Target, a glyoxalase/bleomycin resistance protein/dioxygenase from Actinomycetes: MSRMIFVNLPVKDVTVSRAFFSGLGFEFNETFSDEHTASLVVSDLATVMLLEEARFKDFIRDEIADTSTSREALFALSADSKDDVDTLCDKALNSGGSAWMDPQDHGFMYGRSFLDPDNHVWEVMWMDPAVASGEQAPGEQAPS

Starting binder, a 69-residue minibinder: MLSKKQQKKLKKLTKSLQKEQKYLFKEYKKARKKAKSKKDKERLSLYLMGDMWEAAKRYYRRKKEILKQ

In silico complex, binder last:
Amino acid sequence: MSRMIFVNLPVKDVTVSRAFFSGLGFEFNETFSDEHTASLVVSDLATVMLLEEARFKDFIRDEIADTSTSREALFALSADSKDDVDTLCDKALNSGGSAWMDPQDHGFMYGRSFLDPDNHVWEVMWMDPAVASGEQAPGEQAPS
Amino acid sequence: MLSKKQQKKLKKLTKSLQKEQKYLFKEYKKARKKAKSKKDKERLSLYLMGDMWEAAKRYYRRKKEILKQ
Repeated sequence: MSRMIFVNLPVKDVTVSRAFFSGLGFEFNETFSDEHTASLVVSDLATVMLLEEARFKDFIRDEIADTSTSREALFALSADSKDDVDTLCDKALNSGGSAWMDPQDHGFMYGRSFLDPDNHVWEVMWMDPAVASGEQAPGEQAPS
Repeated sequence: MLSKKQQKKLKKLTKSLQKEQKYLFKEYKKARKKAKSKKDKERLSLYLMGDMWEAAKRYYRRKKEILKQ
């Protein structure tokens, strides 16, 4: 797959969102960012455009989804290790985010999730490279 | 405290997850064997990761349902 994805997410305060995601170690594409928009770089092919609500409303004809009472999406990110999952999610919890789902440790796979300041759900998951390479079947290693 | 009925349901749920994981891995290995490039193998492993995560989330939700009974 060579297509890029640009996900537009409404945020109440882009300065708060910038501080949160910077605290997690993410970078922003400043060429495509301004006072009311932050271009959050997820990977070479995936960007999240964080738009203050007024700016986001310019692009829609409906109401912004109320994340305090409904669920619009789940955003899953891969991680390099179990430690990477914990580091990223712990930083989120310490930067104003909150927990969403209990940690899931299946040995060969480990995942956690958090809510960002605007109650968007982010999931962070790792799968053992030995399983990813085809070298080991799931469940050949003891869970940690 | 878990009832005997809850313990039975959780054991069955865990076995069902393990069976699903084995199936997903077997299908992945078949597809990986036919892949022509390193990039295609990497793409297939990402699909496997996504499928395994979806299975883990379904397991989590059903586990929570059982614990509430």

All structures and binding outcomes here are computed predictions, and none has been measured in an assay.

## Design 1: A56G

Does A56G in the starting binder do anything to binding?

Prediction: Not really, it is about neutral.

A56, on the binder's second helix, only grazes target Q104 and H106, and glycine does the same, so the lost methyl group probably contributed little. Nearby, binder Y60 shifts from target M101 and the D102 backbone toward D105 and H106, while binder Y59 leaves H106. The starting binder remains the incumbent, the best design so far.

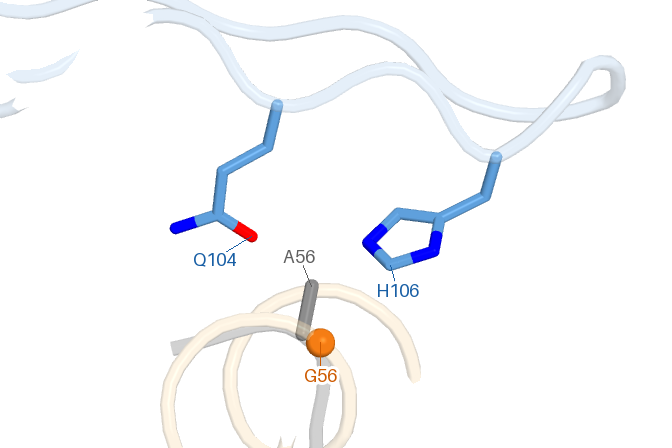
A56G beside target Q104 and H106, with the old side chain in gray, the new one in orange and target residues in blue. These views use one predicted model apiece and draw its polar contacts as dashes; the text follows the consensus of the predictions, so the two can differ.

## Design 2: Y28T/M52L/A56F

Does Y28T/M52L/A56F enhance binding to the target?

Prediction: No, binding is essentially unaltered.

On the first helix, T28 gives up the tyrosine's packing and backbone hydrogen bond with target A132. On the second, L52 keeps target M109 but loses F108 and P138, while the larger F56 reaches H106, F108 and M109. Gains and losses may cancel, and none of the mutations is kept.

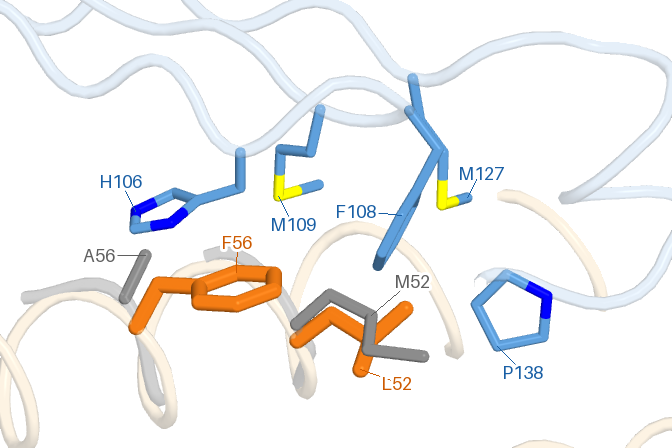
M52L and A56F with target H106, F108, M109, M127 and P138.

## Design 3: W53T

Might W53T be expected to bind more poorly?

Prediction: Yes, much poorer binding is expected.

W53, on the second helix, lies against target M101, M109, G111, E123 and M125, and hydrogen-bonds to E123. Tryptophan suits this site, offering a broad ring to the methionines and an NH to the acid. With threonine the binder cannot be placed reliably, which suggests that W53 is an anchor. The incumbent stays.

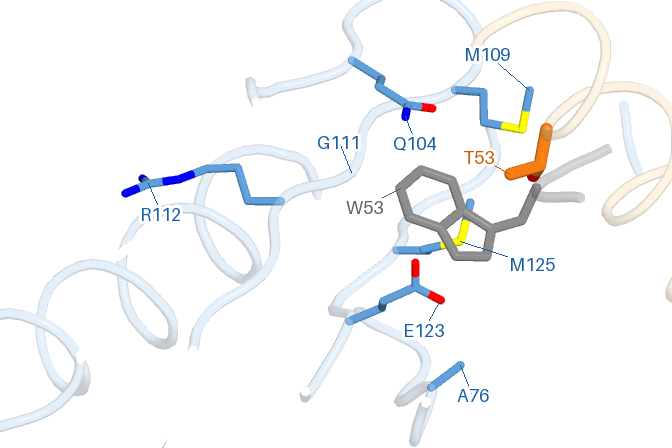
W53T with nearby target residues, including M109, G111, E123 and M125.

## Design 4: Y59Q/Y60K

If Y59Q/Y60K were made, would binding suffer?

Prediction: Yes, binding would suffer.

Both tyrosines face a target loop from late in the second helix. Y59 rests on H106, while Y60 covers M101, D102 and Q104 and hydrogen-bonds to the D102 backbone. Flexible polar side chains probably replace those flat rings poorly, though the variant's position on the target is uncertain and neither mutation can be singled out. Both are dropped.

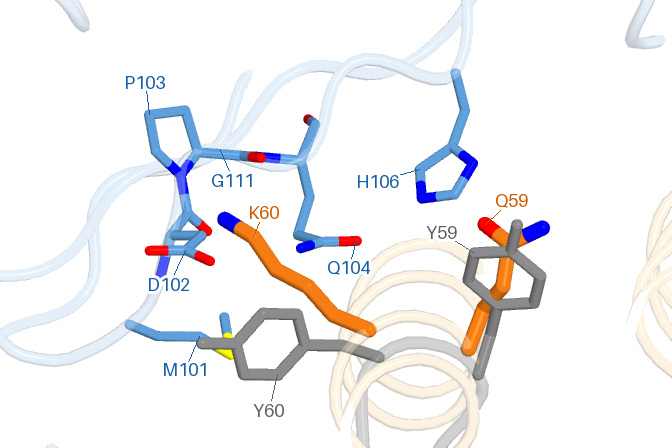
Y59Q and Y60K near target M101, D102, Q104 and H106, with the variant laid onto the earlier design's pose.

## Design 5: Y28M

Does Y28M make any difference to binding?

Prediction: Yes, it strengthens it greatly.

The methionine only brushes target V131, A132 and G134, giving up the tyrosine's hydrogen bond to the A132 backbone. Binder S45 now bonds to that backbone, while binder M52 and Y59 lose target P138 and H106, respectively. These contacts do not explain so large a gain; perhaps a slimmer, flexible side chain lets the helices settle better. Y28M becomes the incumbent.

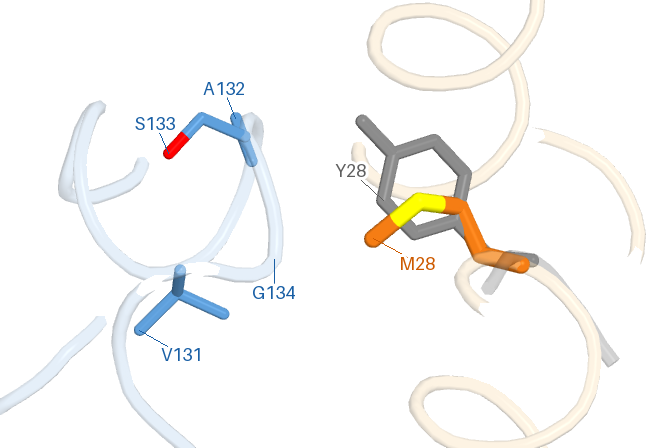
Y28M beside target V131, A132, S133 and G134.

## Design 6: K29H/K57E/Y59M

Does K29H/K57E/Y59M improve binding over the incumbent?

Prediction: No, it reduces binding sharply.

In the incumbent, K29 touches target G134, K57 forms a salt bridge with E123, and Y59 rests on P143. The variant yields no dependable complex. Placing a glutamate opposite E123 turns attraction into repulsion, a plausible cause, although the other mutations may contribute. None is carried forward.

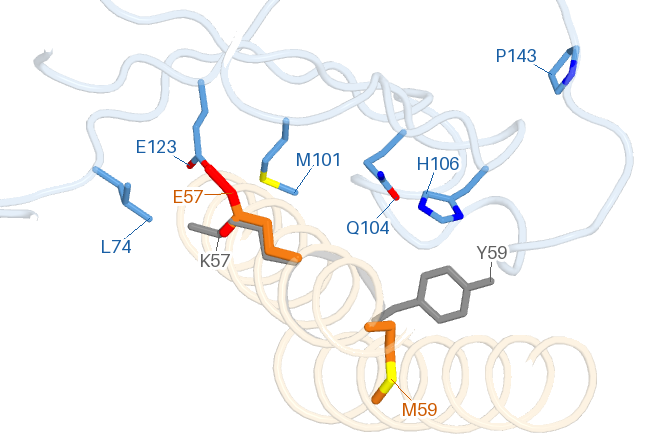
K57E and Y59M with target residues including M101, H106, E123 and P143.

## Design 7: F25I/K29M/A56Y

Should F25I/K29M/A56Y be expected to bind more poorly?

Prediction: Yes, binding should be far poorer.

F25, on the first helix, spreads across target V131, G134, Q136, A137 and P138, whereas isoleucine reaches only P138. M29 keeps the contact with G134, and Y56 extends from H106 to F108 and M109. Elsewhere, binder R32 loses its hydrogen bond to target S133, and binder E54 comes close to the like-charged target E123. Losing the ring at 25 is a likely, though not isolated, cause. The incumbent stays.

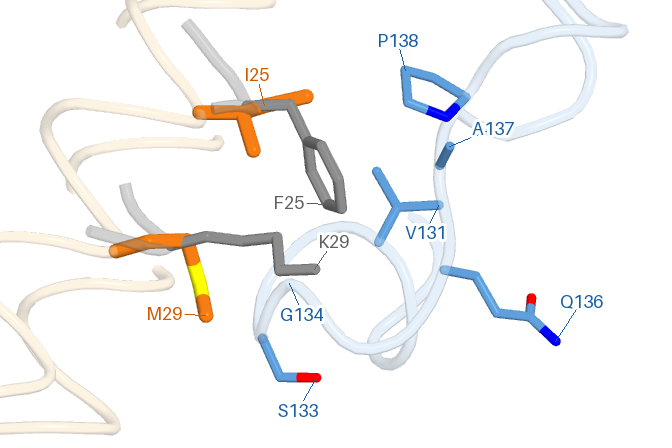
F25I and K29M with target V131, S133, G134, Q136, A137 and P138.

## Design 8: F25W/A56I

Would binding suffer with F25W/A56I?

Prediction: No, binding would actually improve.

W25 keeps the phenylalanine's packing and adds hydrogen bonds to the backbone of target V131 and Q136. A large ring with a polar NH seems well matched to this stretch of exposed backbone. I56 extends the alanine's contact with target H106 to Q104 and M109, and binder Y59 regains H106. Either mutation could be responsible, and both join Y28M in the new incumbent.

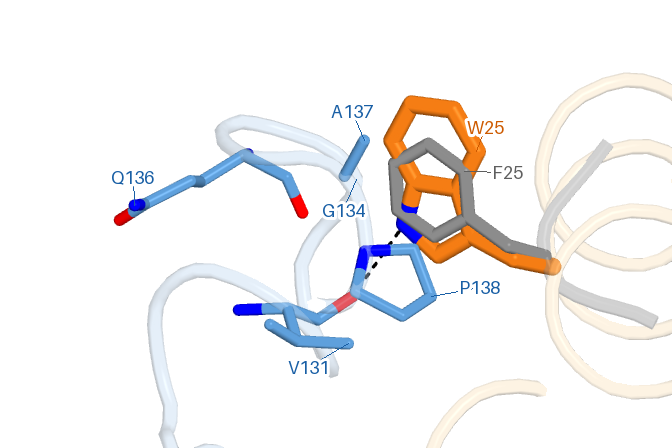
F25W against target V131, G134, Q136, A137 and P138.

## Design 9: K57L/K63R

Does K57L/K63R do anything to binding?

Prediction: Yes, it weakens it.

L57 touches target M101 but forfeits the lysine's packing and salt bridge with E123. Binder position 63 has no lasting target contact as either lysine or arginine. The missing charge pair is therefore the likelier cause, in keeping with design 6. Neither mutation is kept.

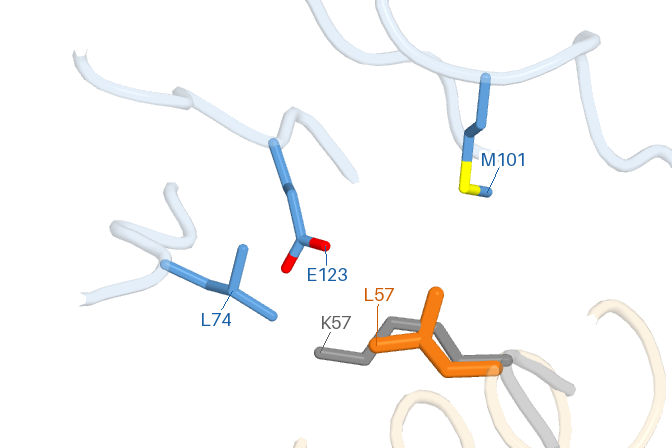
K57L with target L74, M101 and E123.

## Design 10: T14V/W53V

Does T14V/W53V enhance binding to the target?

Prediction: No, it reduces binding severely.

T14, on the first helix, makes no stable contact with the target, so suspicion falls on W53V. Valine can neither span the surface formed by target M101, M109 and M125 nor hydrogen-bond to E123. As with threonine, no reliable placement emerges, suggesting that a small side chain is inadequate here whether polar or nonpolar. The incumbent stays.

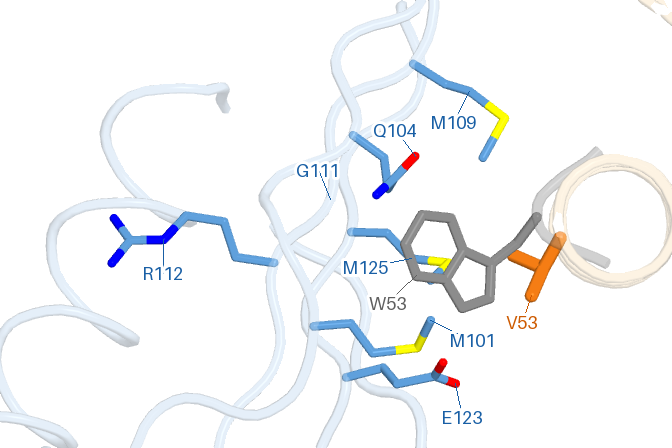
W53V with target residues including M101, M109, E123 and M125.

## Design 11: W25I/M49I

Might W25I/M49I bind the target more poorly?

Prediction: Yes, far poorer binding is expected.

I25 again touches only target P138, losing the tryptophan's backbone hydrogen bonds and wider packing. On the second helix, I49 keeps target M125 and M127 but trades S78 for A132. The resemblance to design 7 points toward position 25, though M49I may add to the loss. Both are dropped.

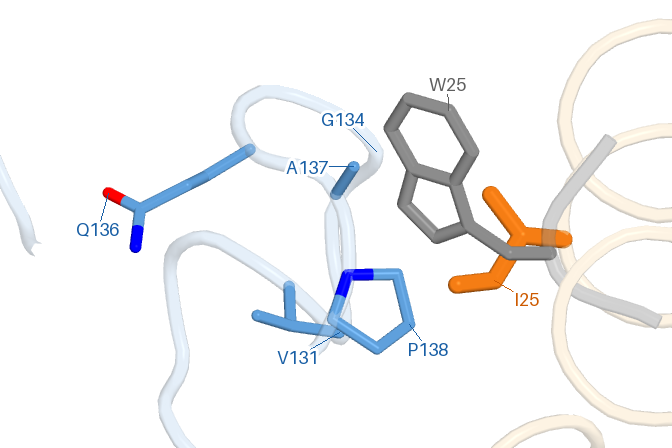
W25I with target V131, G134, Q136, A137 and P138.

## Design 12: I56L/Y60L

If I56L/Y60L were made, would binding suffer?

Prediction: Yes, binding would suffer badly.

L56 keeps target Q104 and H106 but misses M109. L60 retains only Q104, losing M101, D102 and the backbone hydrogen bond. Binder M52 and Y59 also lose target M127 and H106, respectively. This loop seems to need shape and hydrogen bonding as well as hydrophobicity. The incumbent is unchanged.

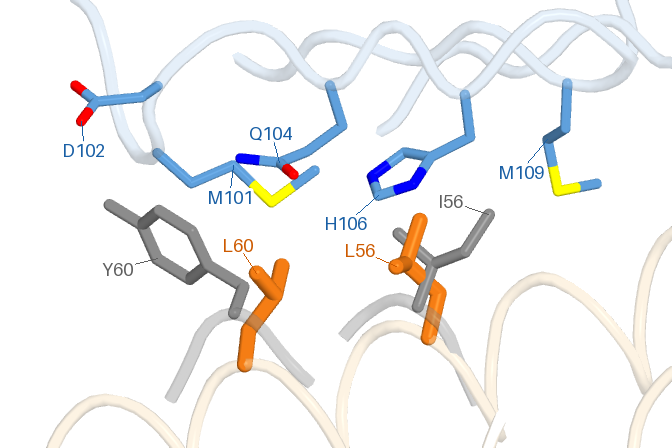
I56L and Y60L with target M101, D102, Q104, H106 and M109.

## Design 13: K22R/I56G/Y60E

Does K22R/I56G/Y60E affect binding at all?

Prediction: Yes, it weakens it greatly.

R22, on the first helix, gains a salt bridge with target E140 where lysine had no lasting contact. However, G56 merely skims target Q104 and H106, and E60 keeps only Q104, losing the tyrosine's hold on M101 and D102. These losses, perhaps with repulsion from acidic D102, apparently outweigh the new bridge. Nothing is carried forward.

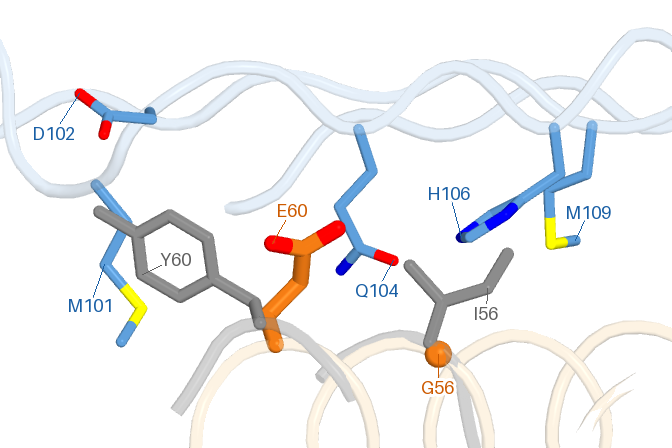
I56G and Y60E with target M101, D102, Q104, H106 and M109.

## Design 14: W53F/Y59W

Does W53F/Y59W strengthen binding?

Prediction: No, it reduces binding.

F53 preserves packing on target M101, M109, E123 and M125, but loses G111 and cannot hydrogen-bond to E123. W59 rests on target H106 as the tyrosine did. The drop is milder than in the designs with threonine or valine at 53, suggesting that a ring does part of the job and tryptophan's size and NH supply more. The incumbent stays.

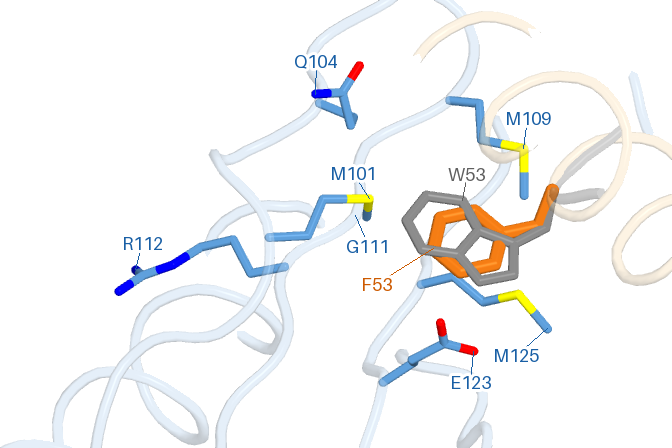
W53F with target residues including M101, M109, G111, E123 and M125.

## Design 15: R32K/K38E/S45G

Might R32K/K38E/S45G be expected to bind more poorly?

Prediction: No; it should bind better.

On the first helix, R32 touched target S133 and hydrogen-bonded to its backbone; K32 bonds to the backbones of both A132 and S133. On the second, G45 surrenders the serine's bond to A132 and only grazes that residue and M127. Position 38 has no stable target contact before or after. Binder M28 now packs on A132, so removing the serine side chain may allow a closer fit, but no mutation can be credited alone. All three enter the new incumbent.

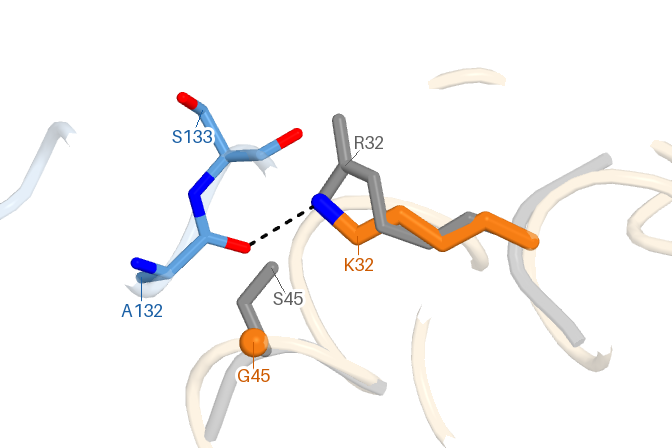
R32K and S45G beside target A132 and S133.

## Design 16: Q21E/K64R

Would Q21E/K64R cause binding to suffer?

Prediction: Yes, it would.

E21, on the first helix, keeps the glutamine's packing on target F108 and P138 and adds a hydrogen bond to H106. R64, late in the second helix, keeps the lysine's charge but loses its salt bridge to target D102. Neighbors rearrange too: binder Y60 gains target H106 as Y59 leaves it, and binder M52 loses M109. The lost bridge or this reshuffling may explain the decline. Neither mutation is kept.

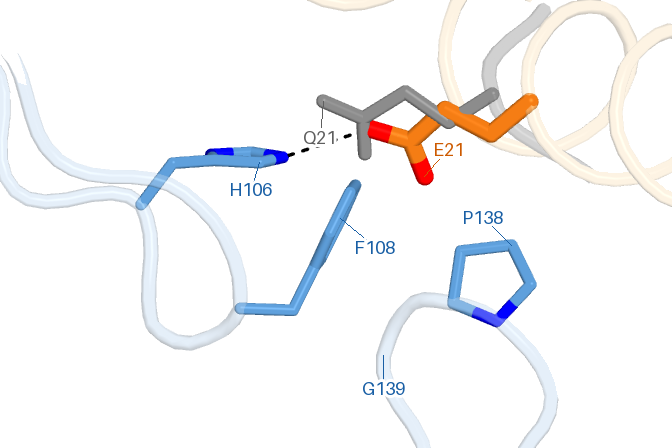
Q21E with target H106, F108, P138 and G139.

## Design 17: K22R

Does K22R alone do anything to binding?

Prediction: Not really, it is about neutral.

K22 barely reaches target P138, and arginine only brushes A137 and P138. The salt bridge with E140 from design 13 does not recur. This position appears peripheral, which supports attributing that design's loss to positions 56 and 60. The incumbent stays.

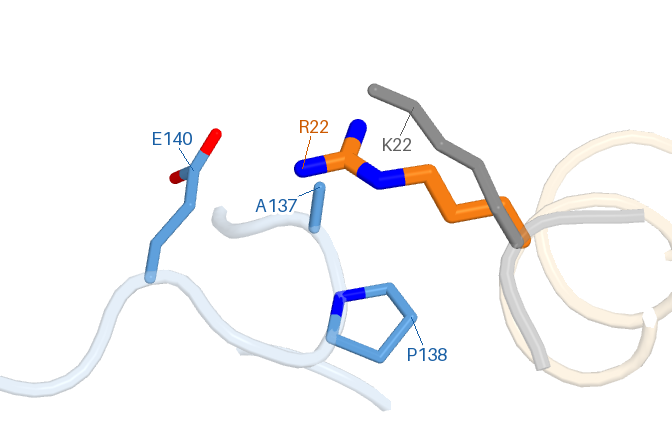
K22R near target A137, P138 and E140.

## Design 18: Q21N/K64P

Does Q21N/K64P enhance binding to the target?

Prediction: No, it reduces binding sharply.

The shorter N21 loses target F108 and P138, and P64 loses the salt bridge with D102. Proline also tends to disrupt helices, which could explain why binder M52 comes away from target M109 and M127, and Y59 from H106. The two mutations' effects cannot be separated, and both are dropped.

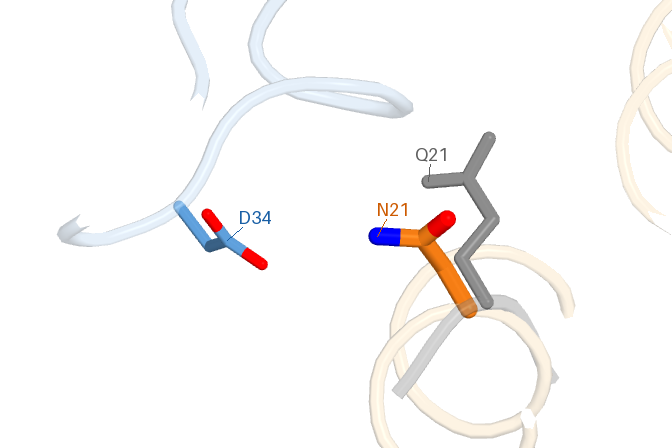
Q21N with target D34, with the old binder laid onto the new pose.

## What the predictions favor

Design 15 is the best overall, carrying F25W/Y28M/R32K/K38E/S45G/A56I. Its interface is modelled with confidence, and it is predicted to bind far better than the starting binder.

Final binder: MLSKKQQKKLKKLTKSLQKEQKYLWKEMKKAKKKAKSEKDKERLGLYLMGDMWEAIKRYYRRKKEILKQ

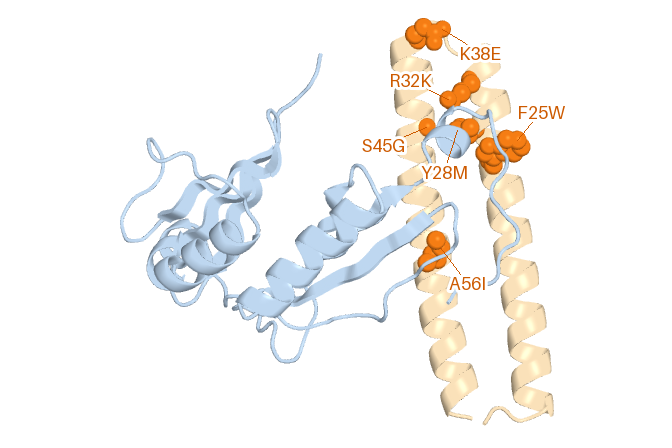
The final complex, with the target in pale blue, the binder in pale orange and side chains that differ from the start as orange spheres.

The predictions favor an aromatic anchor on each binder helix. W53 covers the target's M101, M109 and M125 and hydrogen-bonds to E123, while W25 packs along the stretch from V131 to P138 and bonds to its backbone. Binder L48, M49, M52 and I56 supply nonpolar packing around target F108, M109, M125 and M127.

Along the target loop from M101 to H106, the favored binder residues are tyrosine at 60 and lysine at 64, which pairs with D102. Lysine at 57 likewise pairs with target E123, and glutamine at 21 reaches F108 and P138. Near target A132 and S133, methionine is clearly preferred to tyrosine at binder position 28, while K32 and G45 are supported only as a group with E38.

The predictions argue against small branched side chains at 25 or 53, replacing Y60, removing or reversing the charge at 57, and proline at 64, although most of these were tried only alongside other mutations. An added hydrogen bond or salt bridge at the edge is not expected to make up for lost contacts at these positions.